Mutating a minibinder against a Cro/C1-type HTH protein

The target is a Cro/C1-type HTH DNA-binding domain-containing protein from Filimonas.

Target sequence, possibly a single domain of the protein: MSAGKAKADRGGRNRQKLSYLKAEFEAERITSWNQVFAFYAVSTIAVDLGIHFHTFQKKVKNNRLFTLDELIRFAENINVDHRIIISFATDQVGVKRKEL

Starting binder sequence: NTLPKPAAASEEDYQQFFSLFDRYEETGNPKYLDGMESAIQYFAEEGKTEMARDFRAVLDALRAQQ

Co-folded model of the target and the binder:
Amino acid sequence: MSAGKAKADRGGRNRQKLSYLKAEFEAERITSWNQVFAFYAVSTIAVDLGIHFHTFQKKVKNNRLFTLDELIRFAENINVDHRIIISFATDQVGVKRKEL
Amino acid sequence: NTLPKPAAASEEDYQQFFSLFDRYEETGNPKYLDGMESAIQYFAEEGKTEMARDFRAVLDALRAQQ
């Protein structure tokens, strides 16, 4: 049996990188967008969210600009609970969570 | 098999273009071709003219395969 196909190997690396990103988010080790970009390129995220590259760059610098739908879709793209992604985004803005 | 990097290009710039290239090769989805076009324009606007020209040649070759 041959050692897999080139397309499967390429697809496997992308899935593996996103799997690593998922694990990092779930371990609460992601605290900046720059850490995200080590696993998932800015340009590719922008395309996957349907956001123009320049516009996505602006939202990265000011996470208040993200729509809820964009954050939920980002979470879906990496198979992470959307509440983790929303919390990450609000932490970038500096909004403090108040305990009840 | 190893592409030379222009002296003015950063690793991140290279990654931006070729991540889209890889996703197009994986999926065949034309949205990634549109993404590569946008990235080329972005790099040209930043004054990275030689890199934008090199990436343009790659995109043109991909479109010619269609």

All structures and binding effects described here are computed predictions rather than measurements.

1. What happens when the binder's first helix takes S19D and E25L? The pair is predicted to be damaging, so the starting sequence remains the working design. Ser19 hydrogen-bonds to the target's Thr44, while Glu25 only grazes the target's Arg10. A charged aspartate may be a poor substitute for the small hydroxyl, but the variant cannot be placed reliably on the target, and either mutation could be responsible.

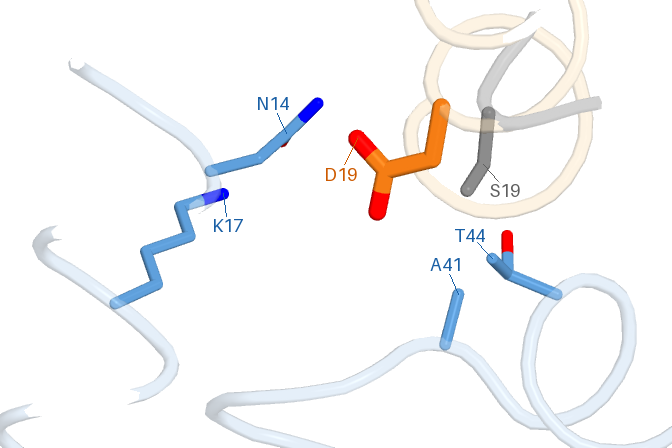
S19D beside target Asn14, Lys17, Ala41 and Thr44, with the old side chain gray, the new one orange and target residues blue. Each close-up shows one of several predicted models, with close polar atoms joined by dashes; some don't hold up in repeat predictions, and the text doesn't count them.

2. How does the binder fare with L20H in the first helix and Y42I in the second? The calculation disfavors them, and neither is kept. Leu20 rests against the target's Ser43, Thr44 and Val47, and Tyr42 against its Phe53. The variant's binding mode is uncertain, though a polar histidine and the loss of an aromatic ring could each weaken that packing.

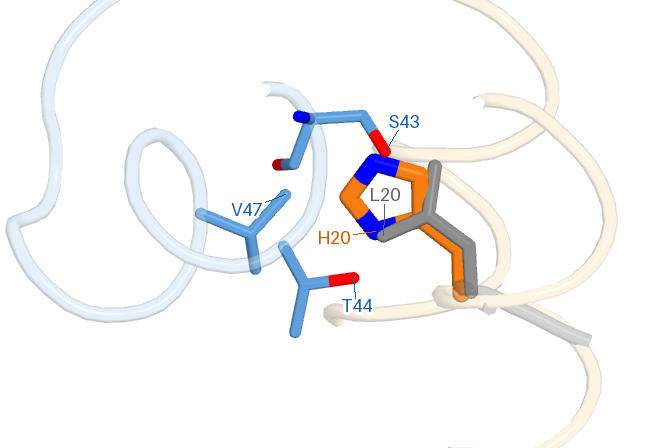
L20H overlaid on the earlier pose, near target Ser43, Thr44 and Val47.

3. What comes of N1L at the amino terminus, Q16N in the first helix and S38D in the second? Together they are predicted to be advantageous, and all three enter the working design. The shorter Asn16 keeps glutamine's hydrogen bonds to the target's Val42 and Ser43, while trading packing on Val42 for packing on Phe53. Ser38 has no lasting partner, whereas Asp38 hydrogen-bonds to the target's His52. Binder Tyr42 also gains packing and a hydrogen bond with Gln57. Position 1 makes no stable contact either way, so the other two mutations are likelier contributors.

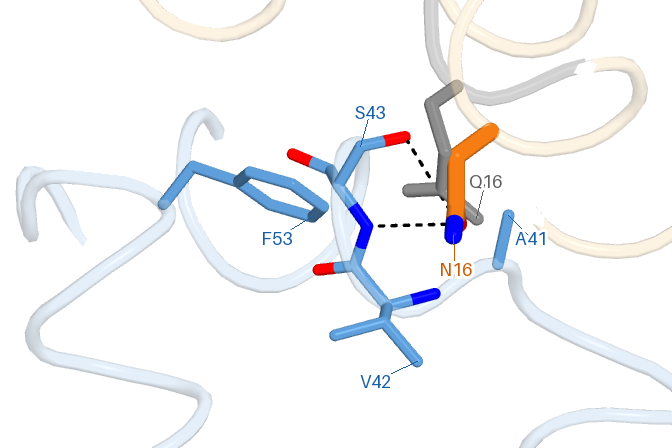
Q16N with target Ala41, Val42, Ser43 and Phe53.

4. What if two glutamates in the first helix change, through E12K and E26N? This is predicted to destabilize the complex greatly, and both are dropped. Glu12 has no persistent target contact, and Glu26 now only brushes the target's Gly11, Asn14 and Arg15. These sparse contacts do not explain the result, and the variant has no trustworthy pose to inspect.

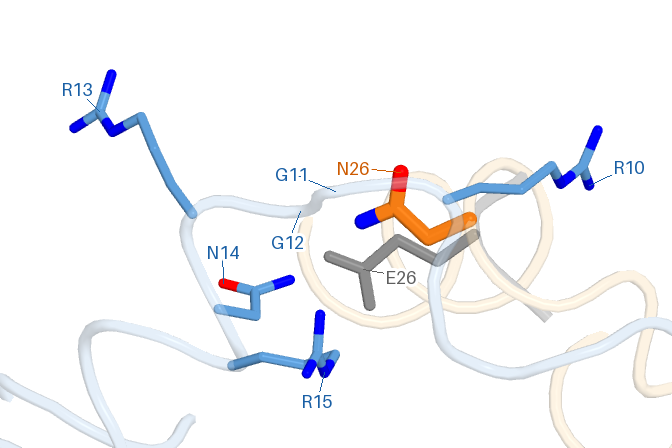
E26N overlaid on the earlier pose, beside the target stretch from Arg10 to Arg15.

5. How do N29H, in the loop after the first helix, and K31R, in the second helix, compare with the working design? They are strongly disfavored by the calculation and are not kept. Asn29 makes no regular contact, but Lys31 lies against the target's Val47 and forms a salt bridge with its Asp48. Arginine preserves the charge, yet its broad, flat tip may fit differently. With the variant's position unresolved, that is only an inference.

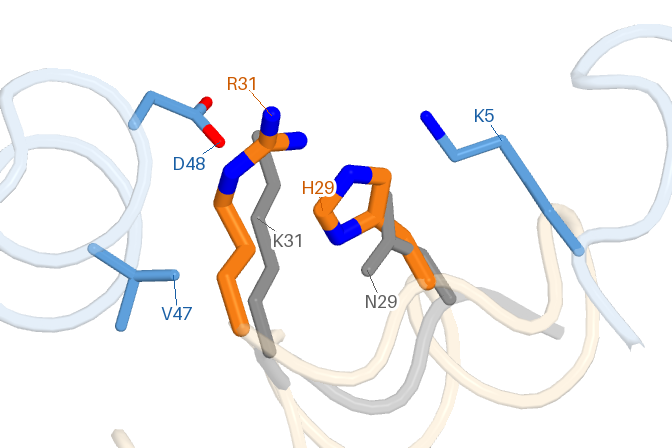
K31R and N29H overlaid on the earlier pose, with target Lys5, Val47 and Asp48.

6. What do D22E and E25N do in the first helix? They are predicted to stabilize the complex, and both join the working design. Asp22 only skims the target's Asn14, whereas Glu22, one methylene longer, forms a salt bridge with Arg13. Position 25 exchanges a faint contact with Arg10 for one with Lys7. The salt bridge plausibly helps, although binder Asn16 loses its packing on Phe53 and binder Tyr42 loses its contacts with Gln57.

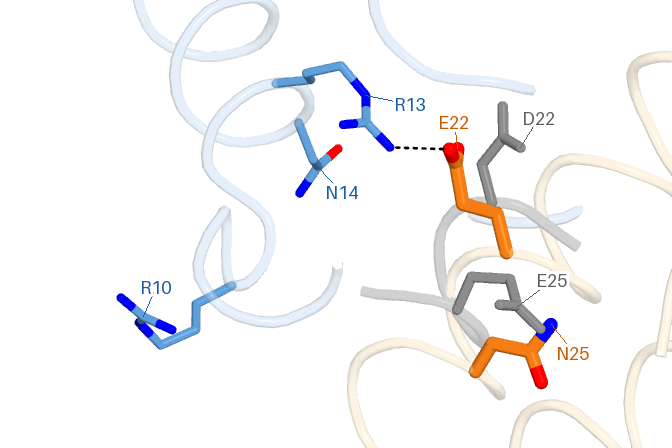
D22E and E25N with target Arg10, Arg13 and Asn14.

7. What follows from pairing K31R with A39L, both in the second helix? The combination is predicted to be very damaging and is set aside. It replaces the lysine that meets the target's Val47 and Asp48, and enlarges an alanine that hardly reaches the target's Phe53. No dependable arrangement emerges, so the effect of the leucine cannot be separated from that of the arginine.

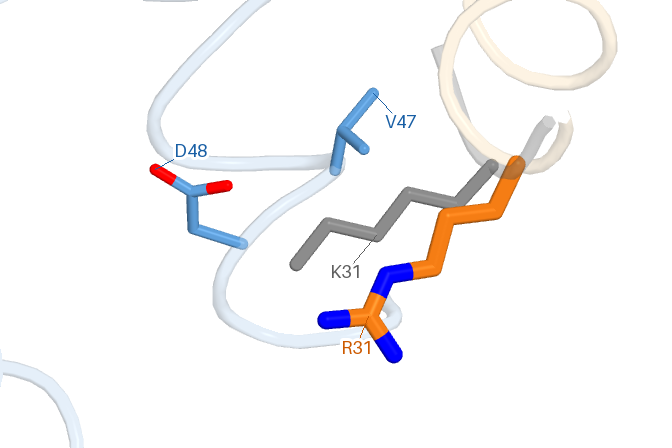
K31R overlaid on the earlier pose, near target Val47 and Asp48.

8. And if K31R comes with N25E, which restores a starting residue in the first helix? The calculation heavily disfavors this pair, leaving the working design unchanged. Asn25 has only a glancing contact with the target's Lys7, so the lysine bridging to Asp48 looks like the greater loss, although the variant's own contacts are uncertain.

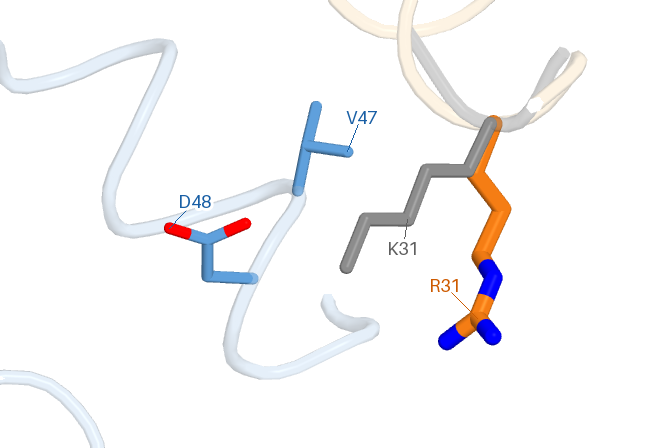
K31R with target Val47 and Asp48.

9. What about K31R together with E22D? A large destabilization is predicted, and neither mutation is retained. Shortening Glu22 puts its salt bridge to the target's Arg13 at risk, and Lys31's bridge to Asp48 is again at stake. K31R has now left the pose in doubt with four different partners. It is never tested alone, but the pattern suggests that positive charge is not all this position needs.

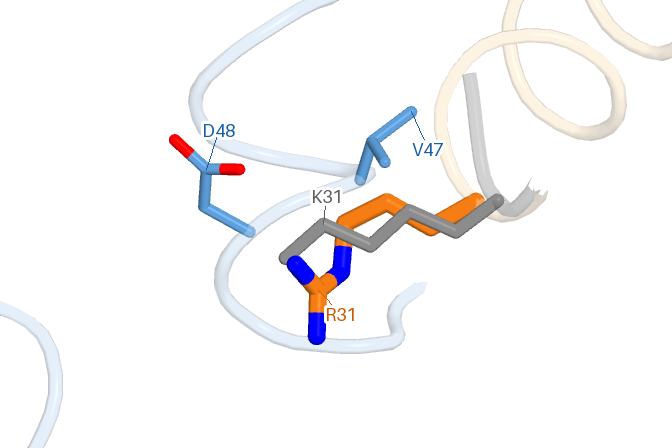
K31R overlaid on the earlier pose, beside target Val47 and Asp48.

10. How does the complex respond to L20R in the first helix and A39V in the second? They are predicted to be highly damaging, so both are discarded. Arginine puts a long, charged chain where leucine covers the target's Ser43, Thr44 and Val47. Valine, branched close to the backbone, suits a helix less well than the alanine near the target's Phe53. Either could contribute, and the variant cannot be positioned with confidence.

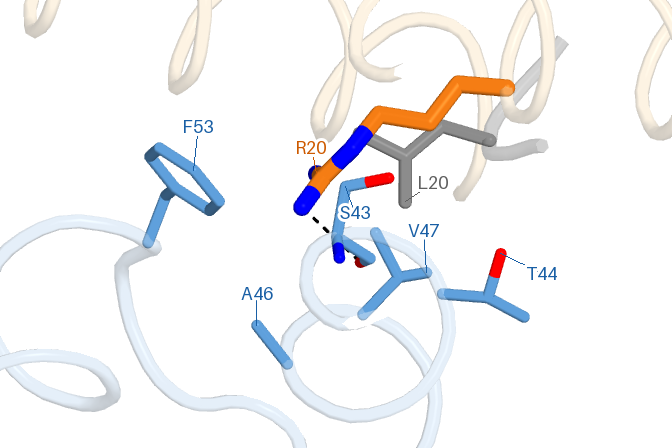
L20R with target Ser43, Thr44, Ala46, Val47 and Phe53.

11. What is the effect of a new leucine in each of those helices, E26L and A39L? The calculation strongly favors them, and both pass into the working design. Position 26 gives up a salt bridge with the target's Arg13 and instead packs against Arg10 and Gly11, where arginine's hydrocarbon stem and glycine's exposed backbone can accommodate a nonpolar neighbor. Leu39 packs against Phe53, which alanine scarcely reaches. Binder Asn16 also regains Phe53, and binder Tyr42 its hydrogen bond to Gln57. The two leucines cannot be credited separately, but the result points further toward K31R as the problem in trial 7.

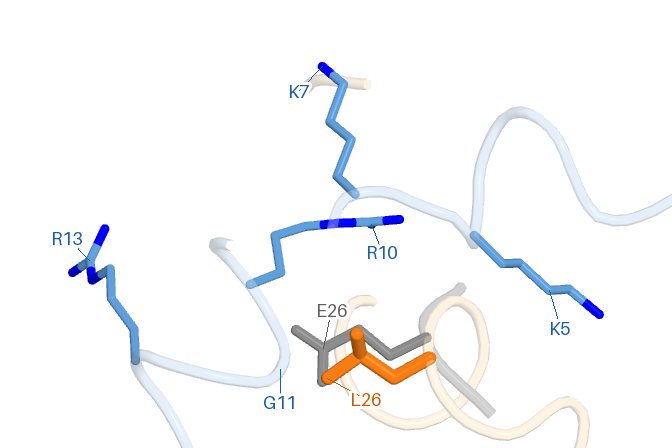
E26L with target Lys5, Lys7, Arg10, Gly11 and Arg13.

12. What results from the reversions L26E and D38S, along with A61E in the third helix? The set is predicted to destabilize the complex markedly and is not adopted. Glu26 still touches the target's Gly11 and hydrogen-bonds to Asn14, but lacks leucine's packing on Arg10. Ser38 loses everything Asp38 provides: packing and a hydrogen bond with His52, and a hydrogen bond to the Phe53 backbone. Position 61 has no stable contact in either form. Binder Glu22 gains a salt bridge to Arg13 and binder Arg23 packs against Asn14, apparently without making up the difference.

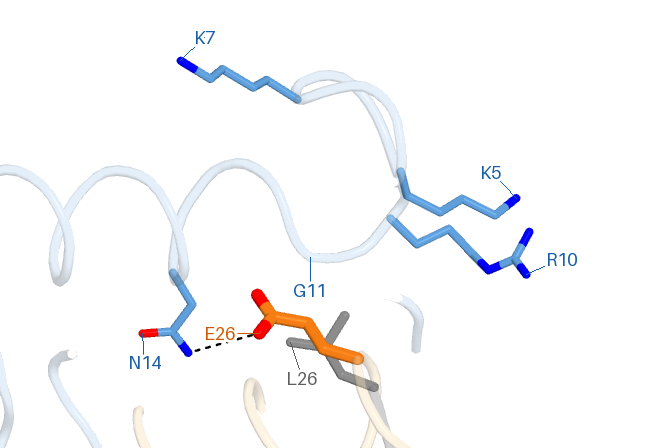
L26E with target Lys5, Lys7, Arg10, Gly11 and Asn14.

13. How do N16L and L26E, both in the first helix, turn out? They are sharply disfavored by the calculation, and the working design stands. Asn16 packs against the target's Ser43 and Phe53 and hydrogen-bonds to both the side chain and backbone of Ser43. Leucine is similar in size, but its side chain cannot form hydrogen bonds. Leu26, which covers Arg10 and Gly11, is also removed, and the uncertain pose leaves the cause open.

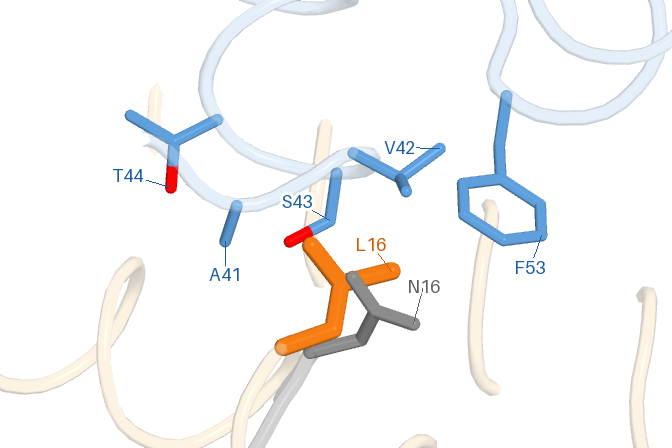
N16L overlaid on the earlier pose, with target Ala41, Val42, Ser43, Thr44 and Phe53.

14. What happens with S19Q in the first helix, plus L39Y and Y42W in the second? The three are predicted to be severely damaging, and none is kept. Ser19 hydrogen-bonds to the target's Thr44, Leu39 sits against Phe53, and Tyr42 packs against Phe53 and His54 while hydrogen-bonding to Gln57. Every replacement is larger, so crowding is plausible, though there is no reliable structure to confirm it.

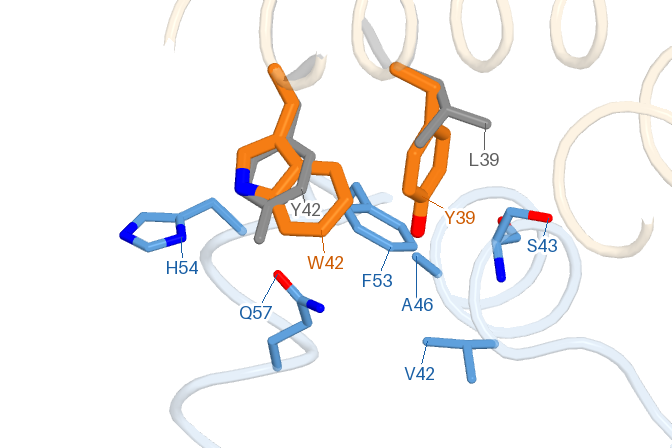
Y42W and L39Y overlaid on the earlier pose, with target residues including Phe53, His54 and Gln57.

15. Where do L20A in the first helix, G28Y in the following loop and D38Q in the second helix lead? They lead to a large predicted destabilization and are all dropped. Alanine is probably too short to replace leucine against the target's Ser43, Thr44 and Val47. Glutamine is longer than aspartate and uncharged, which may upset the bonds to His52 and Phe53. Gly28 has no consistent target contact, though glycine can matter to a loop's shape. The variant's placement is unclear.

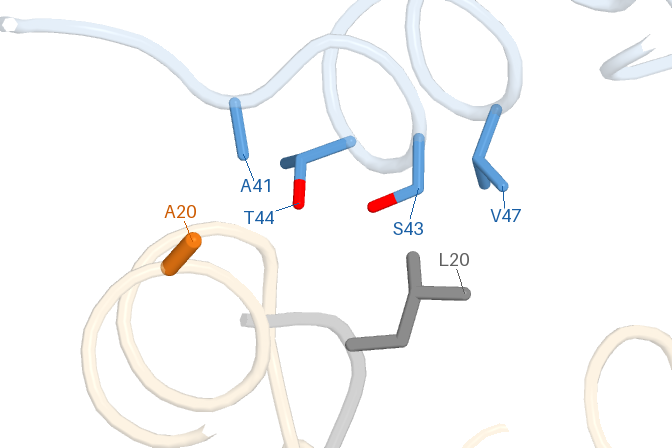
L20A overlaid on the earlier pose, with target Ala41, Ser43, Thr44 and Val47.

16. What do N16Q, F18R and L26E do together in the first helix? The calculation strongly disfavors them, and none is carried forward. Glutamine can hydrogen-bond to the target's Ser43, as the starting design shows, and Phe18 has no lasting target contact. The pose is too uncertain to identify a cause, but every variant that removes Leu26 from Arg10 and Gly11 has fared much worse.

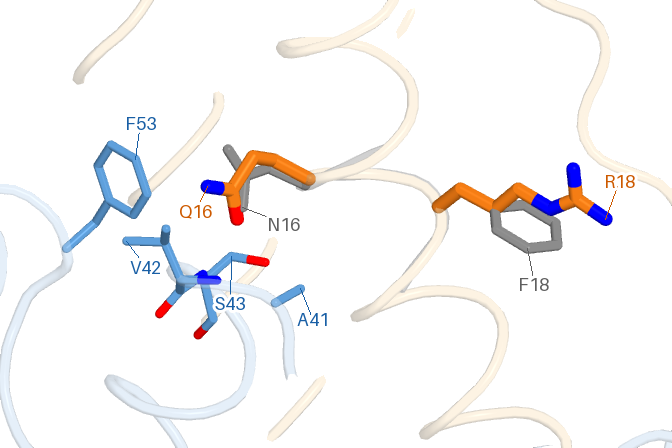
N16Q and F18R overlaid on the earlier pose, with target Ala41, Val42, Ser43 and Phe53.

17. How does the first helix handle L20Q and R23H? The pair is predicted to be very damaging and is left out. Arg23 hydrogen-bonds to the target's Asn14, lies against Thr44 and forms a salt bridge with Asp48. Histidine, shorter and mostly neutral, is unlikely to do all three. Glutamine meanwhile puts a polar group where Leu20 meets Val47. Both explanations are tentative, since no clear binding mode appears.

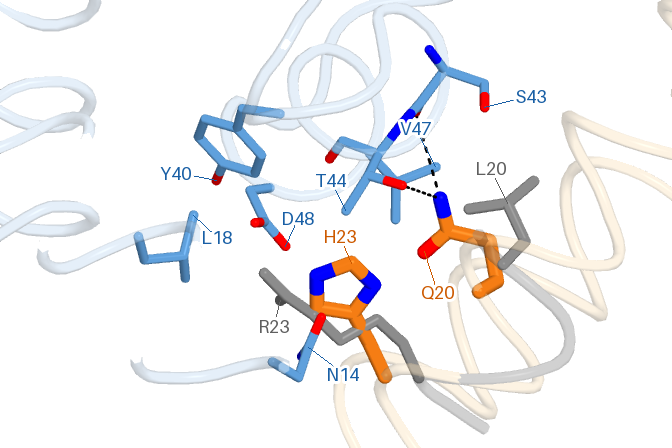
L20Q and R23H with target residues including Asn14, Ser43, Thr44, Val47 and Asp48.

18. What comes of N25Q in the first helix and K31H in the second? They are predicted to destabilize the complex substantially, so the working design is retained. Asn25 now has no stable target contact, making Lys31 the likelier source. Although the variant's pose is uncertain, histidine lacks both the flexible stem that lies against the target's Val47 and the dependable charge that pairs with Asp48.

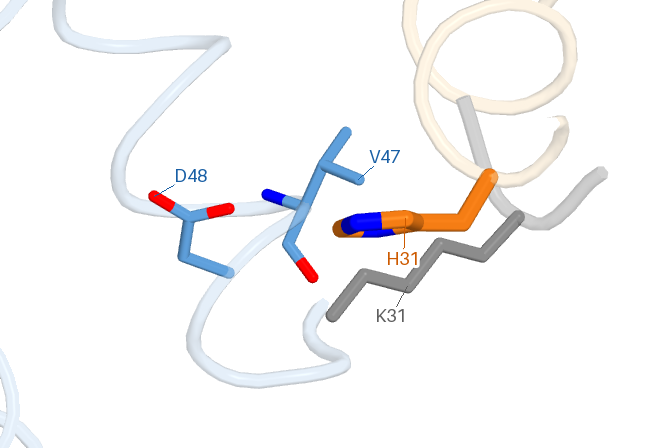
K31H with target Val47 and Asp48.

The best design overall comes from trial 11. It carries N1L, Q16N, D22E, E25N, E26L, S38D and A39L, has a confidently modelled interface, and is predicted to bind far better than the start.

Final binder sequence: LTLPKPAAASEEDYQNFFSLFERYNLTGNPKYLDGMEDLIQYFAEEGKTEMARDFRAVLDALRAQQ

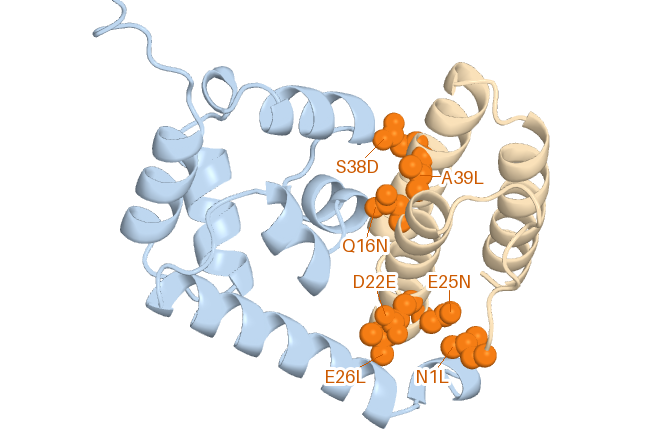
The whole final complex, with the target pale blue, the binder pale orange and side chains that differ from the start as orange spheres.

Across the target's helix from Val42 to Asp48, the predictions favor nonpolar packing surrounded by well-matched polar groups. Binder Leu20 covers Ser43, Thr44 and Val47, while a compact amide at position 16 bonds to Ser43 and a small hydroxyl at 19 bonds to Thr44. The target's Asp48 is met by the long, positive side chains of Arg23 and Lys31 and by a hydrogen bond from Tyr32, a residue no trial changes.

On either side, the predictions favor leucine at binder position 26 against the target's Arg10 and Gly11, and leucine at 39 against Phe53. A short carboxylate at 38 suits His52 and the Phe53 backbone, and tyrosine at 42 combines packing on Phe53 and His54 with a hydrogen bond to Gln57.

The predictions argue against polar or much smaller residues at binder position 20, arginine or histidine at 31, and giving up Leu26 or Asp38. They also suggest caution with larger side chains at 19 or bulkier rings at 39 and 42. Since every trial combines mutations, these preferences are inferred, and are best supported where a pattern repeats, as at positions 20, 26 and 31.